# Design review: a minibinder against an antibiotic biosynthesis monooxygenase

The target is an antibiotic biosynthesis monooxygenase from unclassified Acidobacteriota.

Target sequence: MLILVVRLTIKAGHENEVIESFRKLQEETRREPGCIMYVVQRGIEDPRHYLIYEQYQNQAALDTHRASAHFIEYATNGFYRVVEERQAELFNPL

Starting binder sequence: EVRKIEIGNYTLIFAPKGVAAIFDEDEFFVMKVEGVEDQDAFEELAREALEAGDVERLRELLEKR

Structure prediction before any mutation:
């Protein structure tokens, strides 16, 4: 099992346009056979901040997610166009 | 099966319909490339720019295609 945590800050003025992209990406990603968990979360203190918690069976499953049509449409062509800050880190479970 | 290539500190992932996605060493999405008809030729082009870390050079070369 492979864990990816992504933190994103959305550019001011673009907050509403990304919500649907995040929701659609979450819905489609959860249907991937290799996706164990996918949760998009919005900051309480700053609604431009988002955290995506992702779990995949292995690296091949994460690679498949990144090559998917829904990743290209909703992330690559969607919310990543209006991100001003980003951080990602991989984890192994204990 | 997903084709994945590592070039310098970048990772290229080939997606269907002639798309390539590029991620950096922090696992972050950097750019998308469309119209990739020859993956081996694209790899050679990308390697020349990305081994030097010059993502903007790659963007410029690809916009001419």
């Amino acid at each position: 099992m492979l864990i990816l945590v992504v933190r994103l800050t959305i550019k001011a003025g673009h907050e509403n346009e990304v919500i649907e992209s995040f929701r659609k990406l979450q819905e489609e990603t959860r249907r991937e056979p290799g996706c164990i968990m996918y949760v998009v979360q919005r900051g309480i203190e700053d609604p431009r901040h988002y955290l995506i918690y992702e779990q995949y069976q292995n690296q091949a499953a994460l690679d498949t997610h990144r090559a998917s049509a829904h990743f290209i449409e909703y992330a690559t062509n969607g919310f990543y166009r209006v991100v001003e800050e980003r951080q990602a880190e991989l984890f192994n479970p204990l | 099966e997903v084709r994945k290539i590592e070039i310098g500190n970048y990772t290229l992932i080939f997606a269907p319909k002639g798309v390539a996605a590029i991620f950096d060493e922090d696992e972050f999405f950097v750019m998308k490339v469309e119209g990739v008809e020859d993956q081996d030729a694209f790899e050679e082009l990308a390697r020349e720019a990305l081994e030097a870390g010059d993502v903007e050079r790659l963007r410029e070369l690809l916009e001419k295609r």

None of these binders has been made or tested, so all structures and binding effects are computed predictions.

## 1. A21N/K32Q

Variant A21N/K32Q is predicted to be affinity-enhancing relative to the starting design, and becomes the template for further substitutions. On the binder's third strand, A21 has no consistent target contact, whereas N21 hydrogen-bonds to the backbone of target R66. On the fourth strand, K32 lies against target T76 and hydrogen-bonds to N77, while Q32 only grazes these and I72. The new bond plausibly explains the gain, but neither substitution is tried alone.

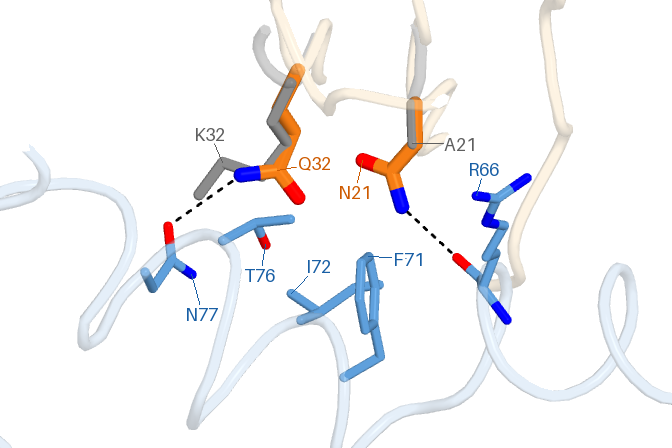
A21N and K32Q near target R66, F71, I72, T76 and N77, with old side chains gray, new ones orange and target residues blue. The close-ups each come from a single predicted structure, whose polar contacts are dashed; only those that persist from model to model count as bonds in the text.

## 2. E27R/F29M

Due to E27R/F29M, the modelled interaction is severely undermined. In the template, binder loop residue E27 forms a salt bridge and a backbone hydrogen bond with target R66 and touches L90, while binder F29 rests on target T76 and Y80. The variant cannot be placed reliably. Charge repulsion from R66, arginine's bulk or the missing aromatic ring could each contribute, and neither substitution is kept.

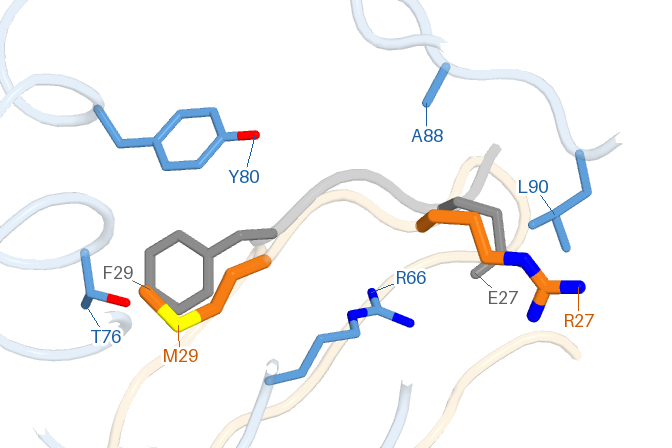
E27R and F29M with target R66, T76, Y80, A88 and L90.

## 3. F28G/E63A

The F28G/E63A variant is predicted to be a much stronger binder than the template, and replaces it. Binder loop residue F28 leans on target R86, whereas G28 merely brushes A88. Binder position 63, in the second helix, makes no lasting contact before or after.

The neighboring contacts shift. Binder D26 gains a backbone-to-backbone hydrogen bond with target A88, and binder F29 reaches target F71. Binder E27 trades its contacts with target R66 and L90 for packing against R86. Glycine may let the loop settle along the target's strand, although its effect is not separated from that of E63A.

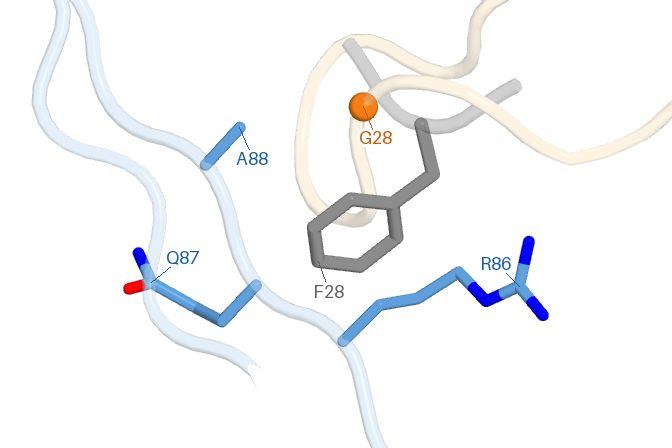
F28G beside target R86, Q87 and A88.

## 4. N21W

Variant N21W is computed to be sharply affinity-lowering, so N21 stays. The binder's asparagine hydrogen-bonds to the backbone of target R66, and with tryptophan no dependable binding arrangement emerges. A position so near the target's helix probably suits a compact amide and lacks room for a double ring.

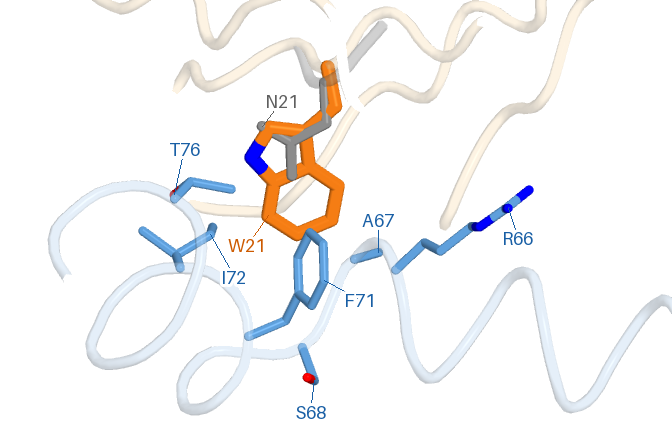
N21W laid onto the template's pose, near target R66, A67, F71 and I72.

## 5. E25K

With E25K, the predicted interaction is essentially undisturbed, and the template keeps E25. Glutamate and lysine alike only skim target A88 from this binder loop. Tolerance of a charge reversal suggests that the side chain is peripheral to the interface.

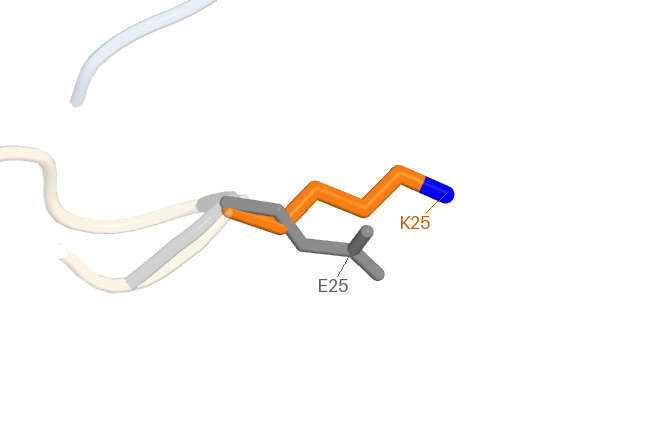
E25K, with no target residue close enough to be drawn.

## 6. E27W

The E27W variant is expected to be a far weaker binder than the template, and is dropped. Binder E27 lies against target R86, but the tryptophan variant has no trustworthy placement from which to read contacts. The large, rigid ring may keep the loop from fitting against the target.

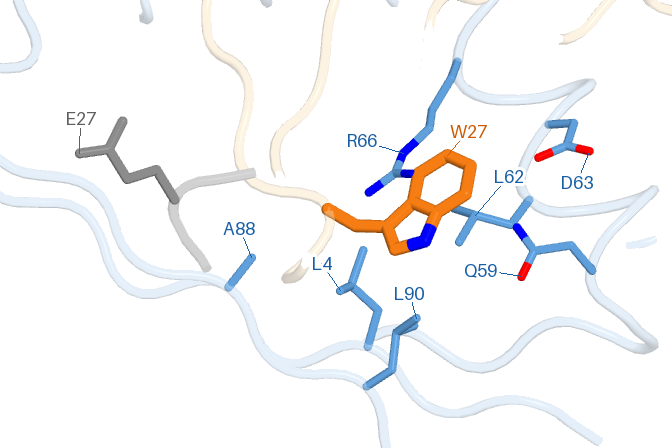
E27W laid onto the template's pose, among target L4, L62, R66, A88 and L90.

## 7. F23S

Variant F23S is modelled as strongly affinity-lowering and is set aside. F23, on the binder's third strand, sits against target R66 and F71; with serine, the binder's position becomes uncertain. A phenyl ring can cover both an arginine side chain and another aromatic ring, and a small polar residue presumably leaves that surface unfilled.

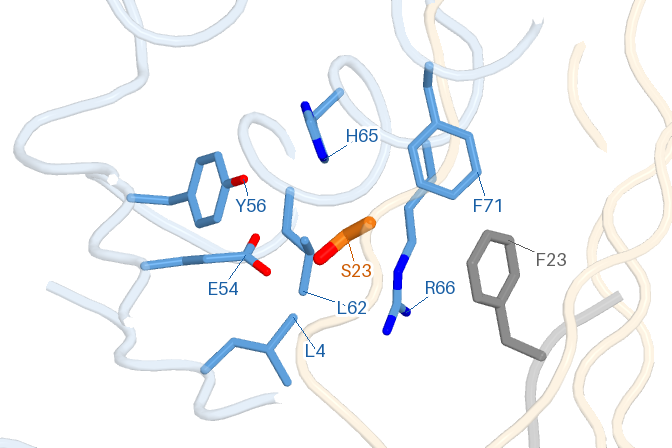
F23S superimposed on the template's pose, with target L62, H65, R66 and F71 among its neighbors.

## 8. K4R/E27I

Under K4R/E27I, the computed interaction is about the same, and the template is unchanged. On the binder's first strand, R4 preserves the packing and salt bridge that K4 makes with target D63. It adds contact with target Q59 but also approaches the positive charge of R66, effects that may cancel. Binder I27 meets target R86 as E27 does, suggesting that this contact needs no acidic group.

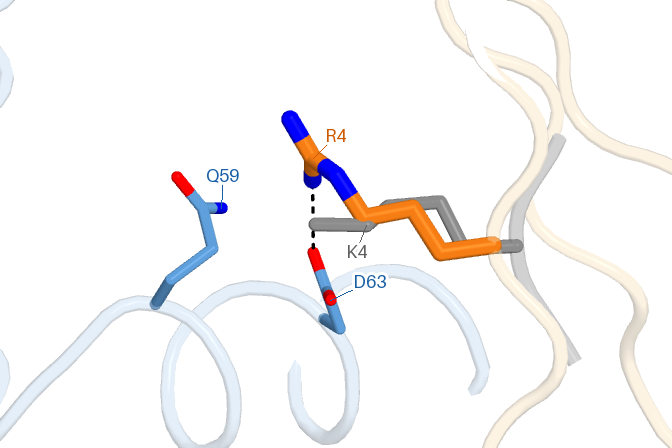
K4R with target Q59 and D63.

## 9. V2K

The V2K variant is predicted to bind much more weakly than the template, which retains V2. This loop residue near the binder's N-terminus nestles against D63, T64 and A67 on a target helix. The lysine variant yields no reliable complex. Despite the nearby aspartate, the site appears to prefer a short hydrophobic side chain to a long charged one.

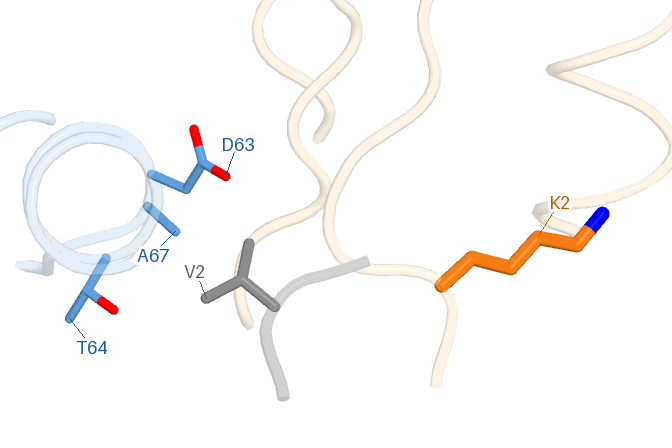
V2K laid onto the template's pose, beside target D63, T64 and A67.

## 10. V2Y/V30Q

Variant V2Y/V30Q is predicted to lower affinity greatly, and both valines stay. Binder V2 contacts target D63, T64 and A67, while V30, on the binder's fourth strand, hardly reaches target R86. How the variant would dock is unclear. Tyrosine may be too large for the site, in keeping with V2K, but V30Q could also be responsible.

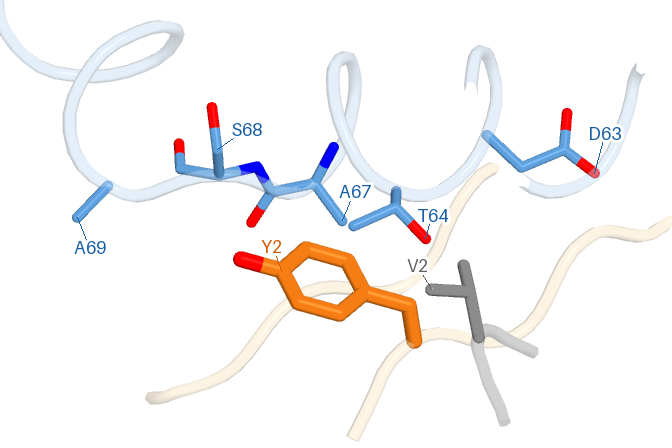
V2Y overlaid on the template's pose, near target D63, T64, A67, S68 and A69.

## 11. E27S

With E27S, the modelled interaction is largely undisturbed, and the substitution is not adopted. Binder S27 touches target R86 as the glutamate does, while binder F29 loses its contact with target F71. Neither that contact nor the negative charge at binder position 27 seems essential.

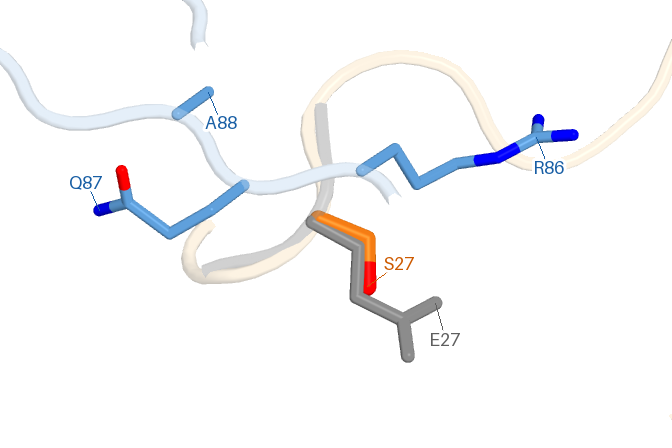
E27S alongside target R86, Q87 and A88.

## 12. F23W/E25W

The F23W/E25W variant is computed to be a far weaker binder than the template, and is discarded. Binder F23 fits against target R66 and F71, and binder E25 only brushes target A88; the double tryptophan variant has no credible docking. Since position 25 tolerates lysine, crowding at 23 is the likelier cause, though neither tryptophan is examined alone.

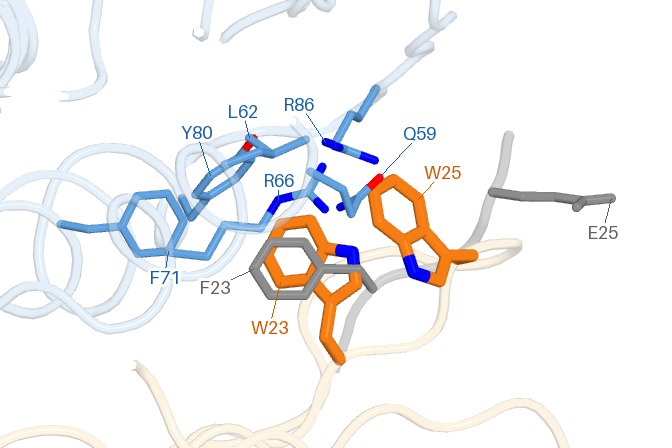
F23W and E25W with target Q59, L62, R66, F71, Y80 and R86.

## 13. K4Q/D26I

Variant K4Q/D26I is expected to be heavily affinity-lowering, and the template stands. Binder K4 forms a salt bridge with target D63, and binder D26 bonds backbone to backbone with target A88. The variant's contacts cannot be assigned reliably. Neutral glutamine cannot keep the salt bridge, and branched isoleucine may alter the loop's shape, so either or both could account for the loss.

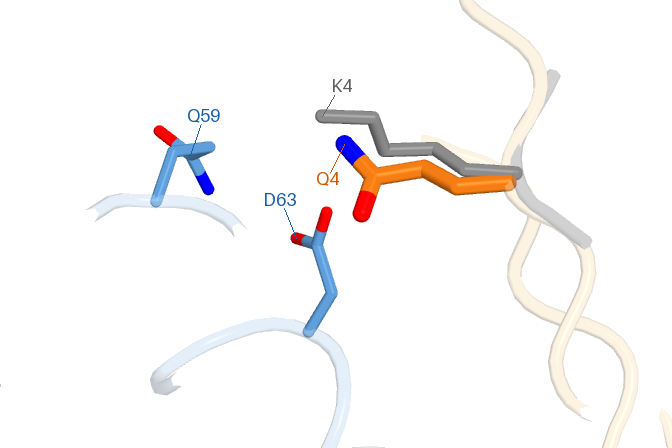
K4Q laid onto the template's pose, next to target Q59 and D63.

## 14. F29E

Due to F29E, the predicted interaction is badly undermined, and F29 is retained. The binder's phenylalanine lies against target F71, T76 and Y80, with its backbone hydrogen-bonded to R86. Glutamate holds no persistent contact there, probably because a carboxylate is a poor match for this largely aromatic patch.

Other contacts change too. The binder loses the bond from D26 to target A88, the packing of E27 on target R86 and a hydrogen bond that Q32 makes to target N77 in this template. New contacts from binder N21 to target F71, and from binder V30 to target Y80 and R86, evidently do not compensate.

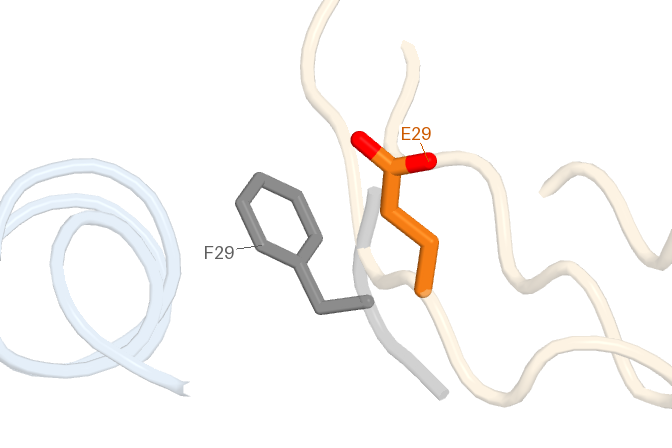
F29E with the old binder laid onto the new pose, and no target residue near enough to be drawn.

## 15. E27G

The E27G variant is predicted to be a stronger binder than the template, and takes its place. Where binder E27 rests on target R86, G27 makes a backbone hydrogen bond to target R66. Binder D26 switches its backbone partner from target A88 to E89, and binder F29 no longer touches target F71. Because serine brings no comparable gain, the benefit probably comes from glycine's backbone freedom more than from removing the charge.

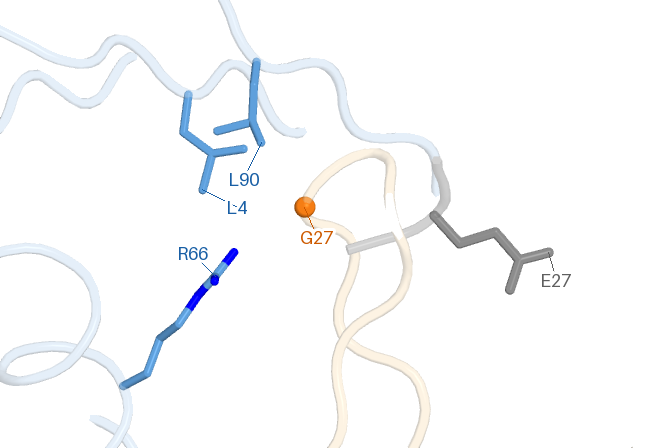
E27G with the old binder laid onto the new pose, near target L4, R66 and L90.

## 16. V19R/D26I

Variant V19R/D26I is modelled as steeply affinity-lowering and is not carried forward. On the binder's third strand, R19 contacts target I72 as V19 does. Binder I26 lies against target A88 but lacks the backbone bond that D26 makes with target E89. Binder A15 and F29 pick up contacts with target I72 and F71, respectively.

The lost bond may outweigh this extra packing, and a charge beside hydrophobic I72 may also be costly. D26I features in two large predicted losses, but each time with another substitution.

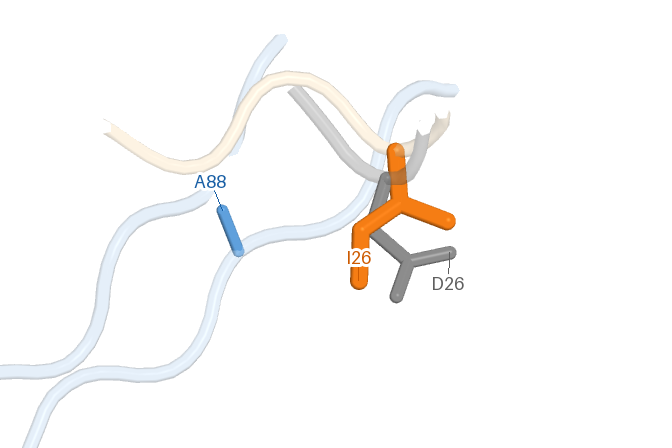
D26I beside target A88.

## 17. K4Y/D26E

Due to K4Y/D26E, the computed interaction is greatly weakened, and the template is kept. Binder K4 pairs with target D63 and binder D26 bonds to the backbone of target E89, whereas the variant has no well-defined placement. Tyrosine removes the positive charge, and glutamate lengthens the loop's acidic side chain. Loss of the salt bridge would fit the other variants at position 4, but D26E may contribute.

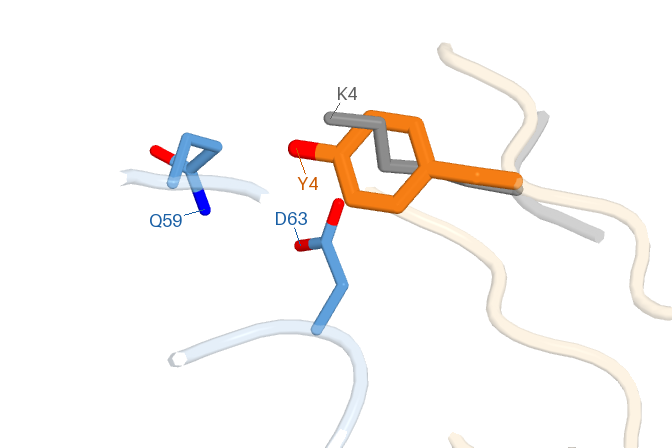
K4Y laid onto the template's pose, near target Q59 and D63.

## The final design

The best design is the template from trial 15. It carries A21N/E27G/F28G/K32Q/E63A and is predicted to bind far better than the starting design, with a confidently modelled interface.

Final sequence: EVRKIEIGNYTLIFAPKGVANIFDEDGGFVMQVEGVEDQDAFEELAREALEAGDVERLRELLAKR

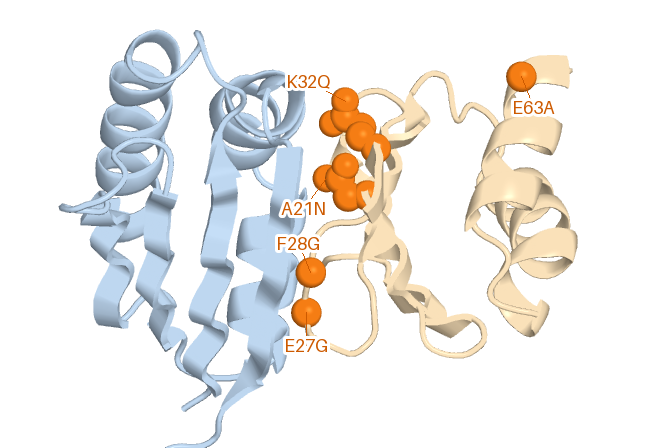
The whole final complex, with the target pale blue, the binder pale orange and the side chains that differ from the start as orange spheres.

## What this target wants from a binder

Along the target's helical stretch from D63 to I72, the predictions favor closely fitting nonpolar side chains. Binder V2 and I13 cover the area around target D63 and A67, with binder A15 also on A67 and binder V19 on target I72; I13 and A15 are never varied. They favor phenylalanine at binder position 23, against target R66 and F71, and at binder position 29, against target T76 and Y80.

The favored polar contacts are a lysine or arginine at binder position 4 facing target D63, and a small amide at binder position 21 for the backbone of target R66. Binder Q32 hydrogen-bonds to target T76 and N77 in the final model, though its separate value is unknown.

In the binder's loop, the predictions favor backbone hydrogen bonds: from D26, G27 and F29 to target E89, R66 and R86, respectively. Glycine at 27 helps as a single substitution, and glycine at 28 probably helps too.

They disfavor tryptophan at binder positions 21 and 27, lysine at 2, serine at 23 and glutamate at 29. On the weaker evidence of paired substitutions, they also argue against larger rings at 23, tyrosine at 2, a neutral residue at 4 and replacement of D26.